Q: What chemical problem does this site on the acyl carrier protein from Rhodobacterales pose?

A: It mixes exposed leucines and isoleucines with charged side chains and loop backbone. A binder has to cover the greasy parts without leaving polar groups stranded. Computation, not measurement, supplies every structure here and every verdict on whether binding rises, falls or holds.

Q: The target sequence is: MSSIATITTSIAKVRSDLDPEWLEPDTRMRADLGLTSIDLLNVLALVTQSIGKKIMYEPLLLPEGKPRAELTIGELAAFVDDNLDAAEPDVVAM

The starting minibinder is: KKKKKKDEDEEDEFDILFAIFLRAMDEHEDPDEAIEYLIKKGKELIKDHDGDSEIIKLIGQLAQVLLLWTGDEEKVKKFIEKLEKI

Predicted structure:
């Protein structure tokens, strides 16, 4: 999935000591990579720039108005993909 | 305790800073409005922590995030200048 590649590349740009090949969908951003809140915000900024479309991360990252304790790369990628698909659905059969 | 306190403070500040920034960017389509929100919240954080050096450091790191998100050095400079006046 291209969103995973975008996210892993963005993580490597924020943390140059991390090899994108170490980064898998089940990798935990805080526990496994030691990303701080600032690091994660930088990753989100780079992901948004790469996609070229604003994504509203609050539903994923601030459930009930409180930051979640942990996030995997796969969870972020799935959310990004869902928001990309929802932005331009040409299907109105629902 | 100092080591544990620092870890707990980082998690608390991760929650606070993360929420503040995400709300600013998500809920404000106008970058200037988002930055004014961040300035207000940054002043509150500095005041609530009596200008603690860890809070000042985190706000400085937030300025770097803001530069990435906006791509506008003048907006970032304004953010920093307004928070330095506290």
């Amino acid at each position: 999935m291209s969103s995973i590649a975008t996210i892993t590349t963005s993580i490597a740009k924020v943390r140059s000591d991390l090899d994108p090949e170490w980064l898998e969908p089940d990798t935990r951003m805080r526990a496994d990579l030691g990303l701080t809140s600032i690091d994660l915000l930088n990753v989100l900024a780079l992901v948004t720039q790469s996609i070229g479309k604003k994504i509203m991360y609050e539903p994923l990252l601030l459930p009930e108005g409180k930051p979640r304790a942990e996030l995997t790369i796969g969870e972020l990628a799935a959310f990004v993909d869902d928001n990309l698909d929802a932005a331009e659905p040409d299907v109105v059969a629902m | 305790k100092k080591k544990k306190k620092k870890d707990e403070d980082e998690e608390d500040e991760f929650d606070i800073l993360f929420a503040i920034f995400l709300r600013a960017m998500d809920e404000h389509e106008d970058p200037d409005e988002a930055i004014e929100y961040l300035i207000k919240k940054g002043k509150e954080l500095i005041k609530d922590h009596d200008g603690d050096s860890e809070i000042i450091k985190l706000i400085g790191q937030l300025a770097q995030v803001l530069l990435l998100w906006t791509g506008d050095e003048e907006k970032v400079k304004k953010f920093i200048e307004k928070l330095e006046k506290i």

How do they meet?

A: The binder's first and third helices face the target. I'll mark target residues as such, and all others are the binder's. Each trial mutates the best design so far, called the reference.

Q: What does L17M/D26L do to the strength of the complex?

A: It is predicted to weaken it greatly. In the first helix, L17 has no steady target contact, but D26 lies against target M56 and E58 and hydrogen-bonds to the backbone of target Y57 and E58. The variant has no reliable pose. Leucine's side chain cannot form those bonds, a likely cause, though the two mutations aren't separated.

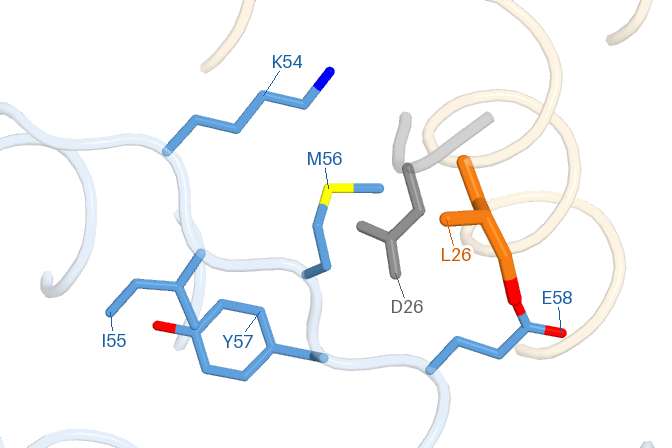
D26L beside target K54 through E58, with the old side chain gray, the new one orange and target residues blue. Each close-up shows one of several predicted models, with close polar atoms joined by dashes; the text follows the consensus of the predictions, so the two can differ.

Q: Is the binder worse than the reference after R23D/E29Q?

A: Yes, its predicted binding is far worse. R23 in the first helix hydrogen-bonds to the backbone of target G65, and E29 in the following loop forms a salt bridge with target K54. No convincing complex emerges, perhaps because aspartate lacks arginine's reach and donor groups, glutamine lacks the charge, or both.

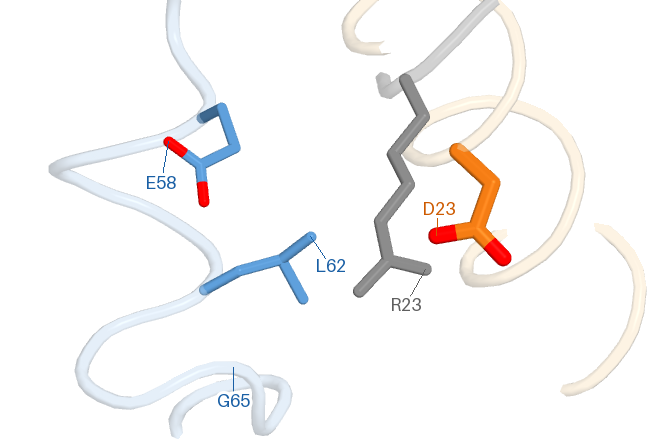
R23D with target E58, L62 and G65.

Q: What happens to binding if we go with L22R?

A: Modelled binding gets much weaker, with no settled pose. L22 in the first helix nestles among target L41, L61 and L62. Arginine presumably pays heavily for bringing a charge into that leucine cluster.

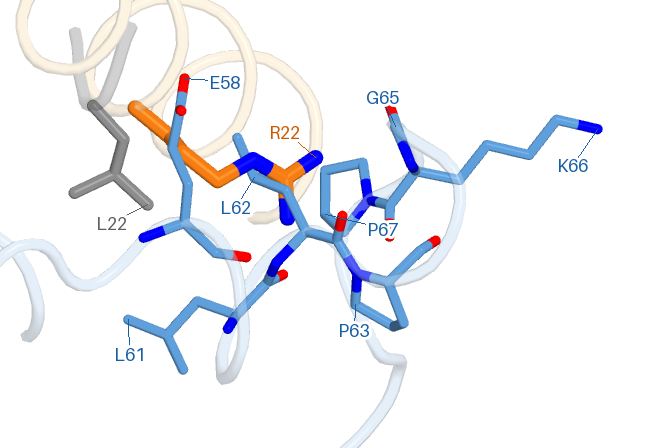
L22R, laid onto the earlier design's pose, near target E58, L61, L62 and P67.

Q: Is F21Q better, worse or the same as the reference?

A: Far worse, by prediction. F21 in the first helix covers target L41, and with glutamine the binder cannot be placed reliably. A polar amide is probably a poor cover for that leucine.

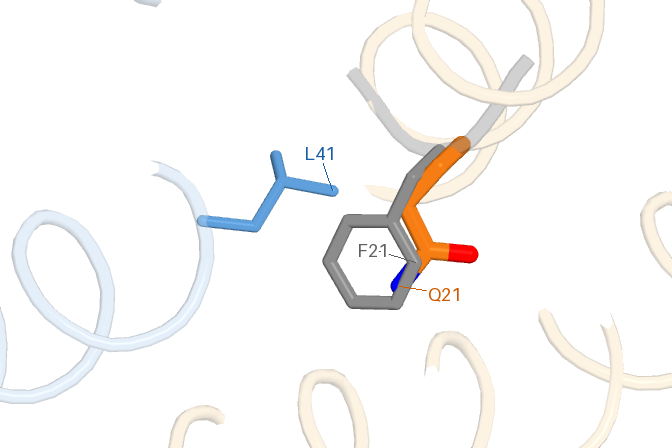
F21Q beside target L41.

Q: How would you tag L62A: better, worse or tie?

A: Worse, as computed. Binder L62 in the third helix only grazes target I38 and L41, so direct contacts hardly explain why the pose becomes uncertain. Leucine may support the binder's own packing.

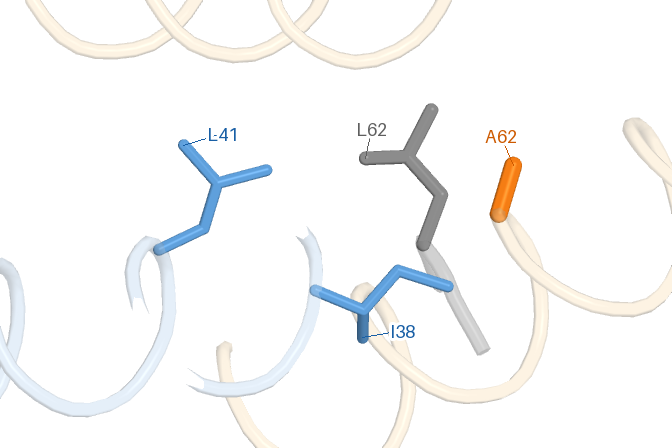
Binder mutation L62A with target I38 and L41.

Q: In what direction, if any, would D26A/Q61H move binding?

A: Sharply downward in the predictions, leaving no dependable pose. Alanine cannot make D26's hydrogen bonds to the target loop, and histidine replaces a third-helix glutamine resting on target I38. Both replacements of D26 point to its importance, but neither comes alone.

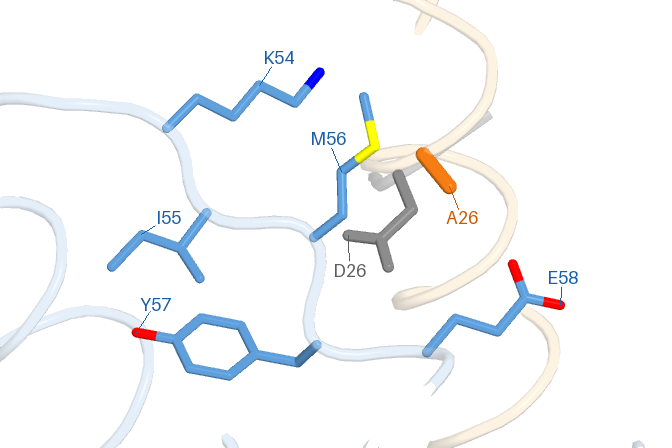
D26A beside target K54 through E58.

Q: What does L22I/L68I do to the strength of the complex?

A: It strengthens the modelled complex, and both mutations enter the reference. I22 keeps target L41, L61 and L62 and adds target Y57 and E58. In the third helix, I68 adds target A45 while keeping target N42, L46 and a backbone hydrogen bond to target Q49. Isoleucine branches closer to the backbone and may fit more snugly at either position or both.

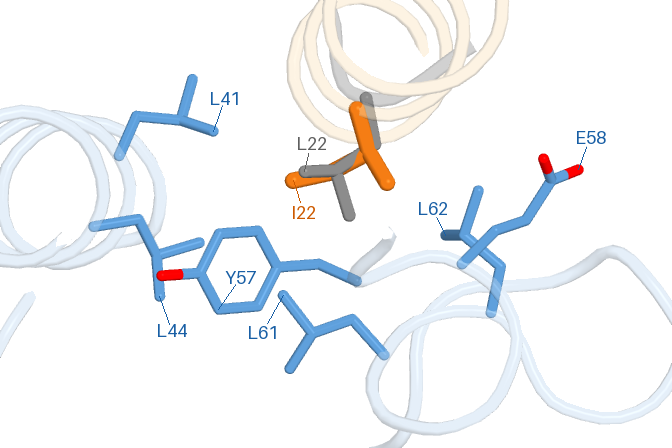
L22I among target L41, Y57, E58, L61 and L62.

Q: Is the binder worse than the reference after F14A?

A: No, it is predicted to bind better, so A14 stays. F14 in the first helix leans on target I38, whereas alanine just brushes target S37 and I38. I68 loses its hydrogen bond, but E11 gains a salt bridge with target R30, and F18 reaches target L44. Removing the ring may let the helix seat better.

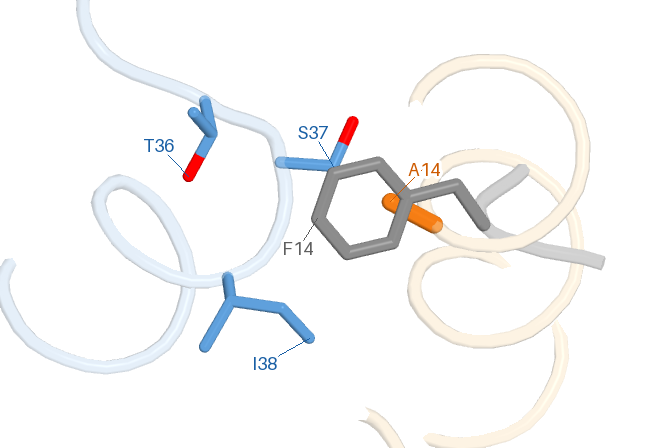
F14A with target T36, S37 and I38.

Q: What happens to binding with E27M/W69F?

A: It is expected to weaken. W69 in the third helix lies against target L44, A45 and Y57, while phenylalanine meets target A45 and T48. In the first helix, M27 gives up E27's contact with the like-charged target E58 and skims target K54. R23 gains a salt bridge to target E58, but the smaller ring may cost more than any such relief repays.

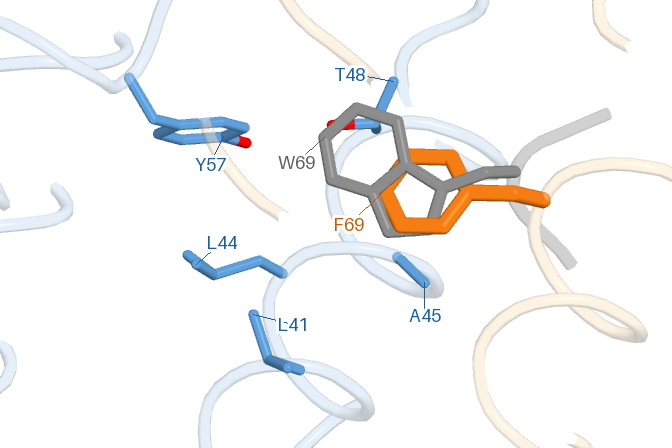
W69F with target L44, A45, T48 and Y57.

Q: Is F21I/Q64E better, worse or the same as the reference?

A: Much worse in the calculations. I21 still touches target L41, and position 64 in the third helix grazes target N42 either way. Elsewhere, despite some new polar contacts, E11 and D15 lose their salt bridges to target R30, and F18 loses target L44. Either mutation might shift how the binder sits.

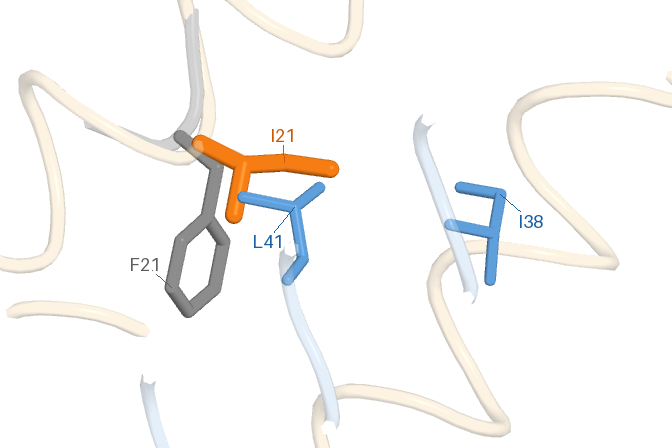
F21I with target I38 and L41.

Q: Better, worse or tie for E27K/L62G?

A: Worse, by prediction. Lysine removes the like-charge pairing with target E58 but hardly reaches target K54. Glycine loses binder L62's faint contacts, and the E11 salt bridge and F18's contact with target L44 also go. Glycine may loosen the third helix, consistent with L62A.

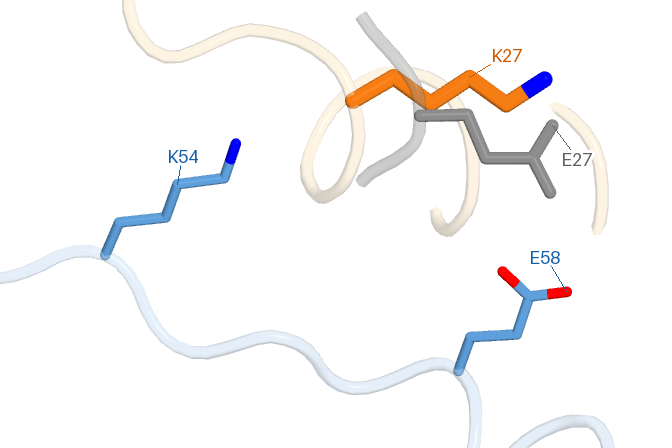
E27K with target K54 and E58.

Q: Which way, if any, would K6R/L38I move binding?

A: Upward, as modelled, and both mutations are carried forward. Neither binder position 6, in a loop, nor 38, in the second helix, touches the target steadily before or after. I68 regains its backbone hydrogen bond to target Q49, but the contacts offer no clear explanation.

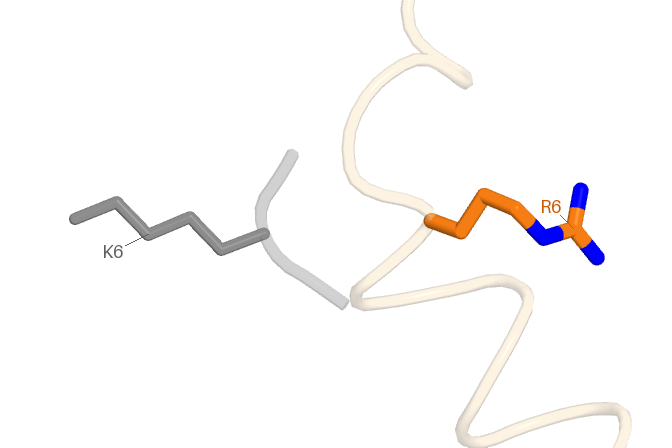
K6R, with the old binder laid onto the new pose and no target residue close enough to draw.

Q: What does L17F do to the strength of the complex?

A: It greatly weakens the predicted complex. L17 just brushes target L41, and phenylalanine makes no steady contact. F18 loses target L44 and W69 loses target Y57, suggesting that added bulk disturbs the neighbouring interface residues.

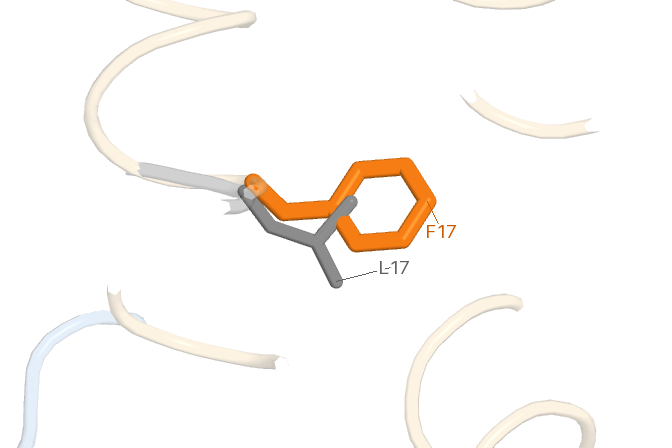
L17F, with no target residue close enough to draw.

Q: Is the binder worse than the reference after F18R/Q61Y?

A: Yes, computed binding is far worse, with no trustworthy pose. F18 in the first helix spans target S37, L40, L41, L44, L61 and L62, while Q61 now only grazes target I38. A charge probably suits that greasy patch poorly, though tyrosine may contribute.

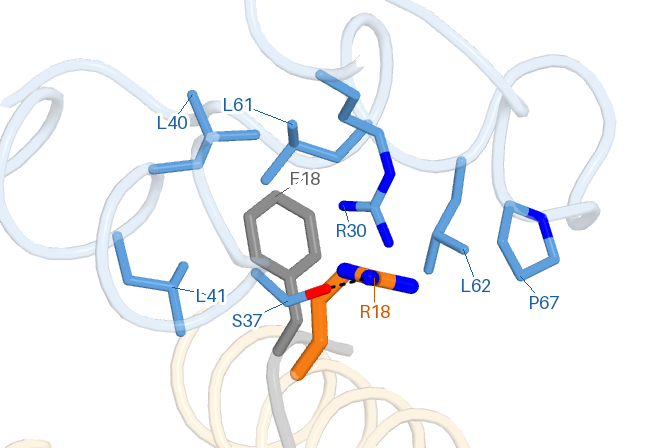
F18R with target R30, S37, L40, L41, L61 and L62.

Q: What happens if we go with F18L/V65I?

A: Predicted binding is roughly unchanged, and the reference stays. L18 keeps target S37, L40 and L41 but loses the rest of the ring's reach. In the third helix, I65 touches target L41 and N42 just as valine does. Hydrophobic substitutes seem tolerable here, at least together.

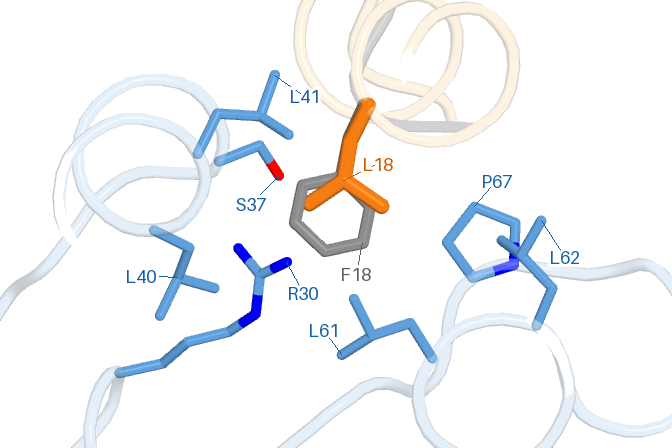
F18L with target S37, L40, L41, L61 and L62.

Q: Which tag fits D15Y/I22W: better, worse or tie?

A: Worse, by a wide predicted margin, and the pose is unresolved. D15 in the first helix forms a salt bridge with target R30 and a hydrogen bond with target S37. Tyrosine forfeits the charge, and tryptophan may overfill the space that I22 occupies.

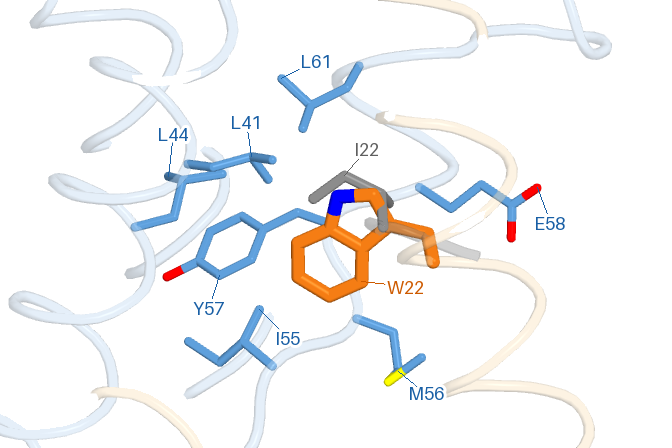
I22W among target L41, L44, Y57, E58 and L61.

Q: In what direction would F18R/A19V move binding?

A: Downward, in the model. R18 keeps target S37, L40 and L41 and hydrogen-bonds to the backbone of target R68, but loses the other leucines and sits near the like-charged target R30. Next door, V19 touches target L62 and P67 as alanine does, while R23 loses its bond to target G65. Repulsion and poorer hydrophobic cover are plausible causes.

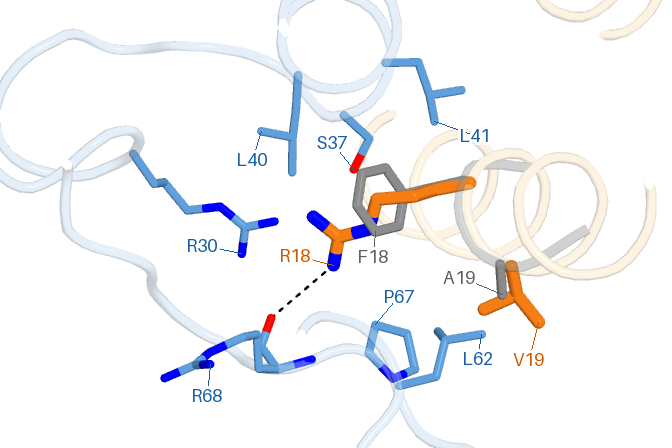
F18R/A19V with target R30, L40, L41, L62, P67 and R68.

Q: What does A14D/F18D do to the strength of the complex?

A: It is predicted to weaken it severely, with no credible pose. A14 only skims target S37, but F18 covers the leucine patch. Aspartate there would be costly to bury, and acids a helical turn apart may also repel each other.

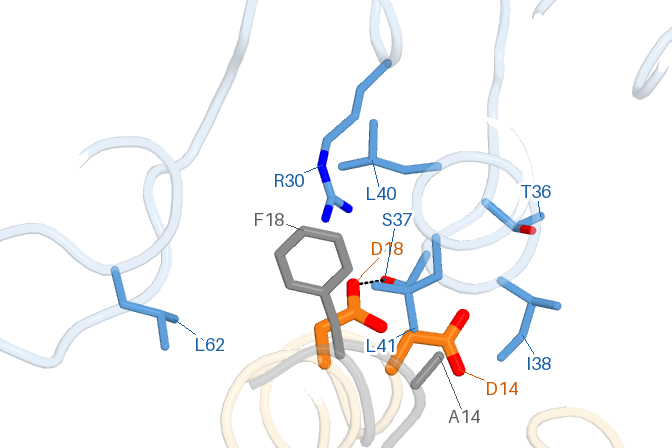
A14D/F18D with target R30, S37, I38, L40 and L41.

Q: Which design comes out best overall?

A: The one carrying K6R/F14A/L22I/L38I/L68I, which has a confidently modelled interface and is predicted to bind far better than the start. Its sequence is: KKKKKRDEDEEDEADILFAIFIRAMDEHEDPDEAIEYIIKKGKELIKDHDGDSEIIKLIGQLAQVLLIWTGDEEKVKKFIEKLEKI

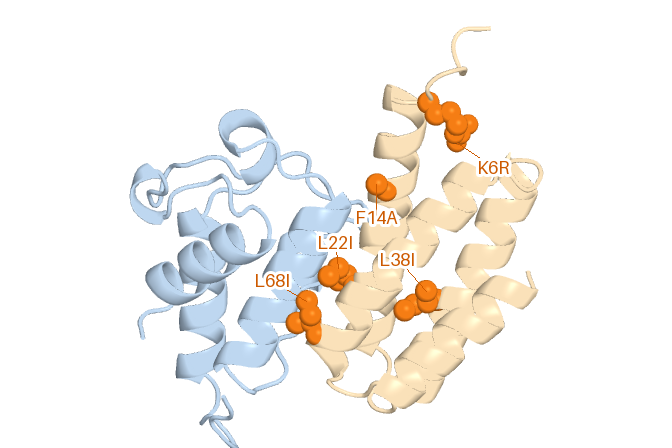
The whole final complex, with the target pale blue, the binder pale orange and side chains that differ from the start as orange spheres.

Q: So what does this target want from a binder?

A: The predictions favor a hydrophobic centre, with F18, F21, I22 and V65 around target L41, and I68 and W69 around target A45. Leucine at 18 is tolerated alongside I65, and alanine beats phenylalanine at 14. At the rim, they favor acids at 11 and 15 facing target R30, with R23 and D26 hydrogen-bonding to target loop backbone.

They disfavor charge at 18 or 22, glutamine at 21, phenylalanine at 17 and shrinking binder L62. Replacing D26, enlarging I22 and trimming W69 also look risky, though that evidence comes only from paired mutations.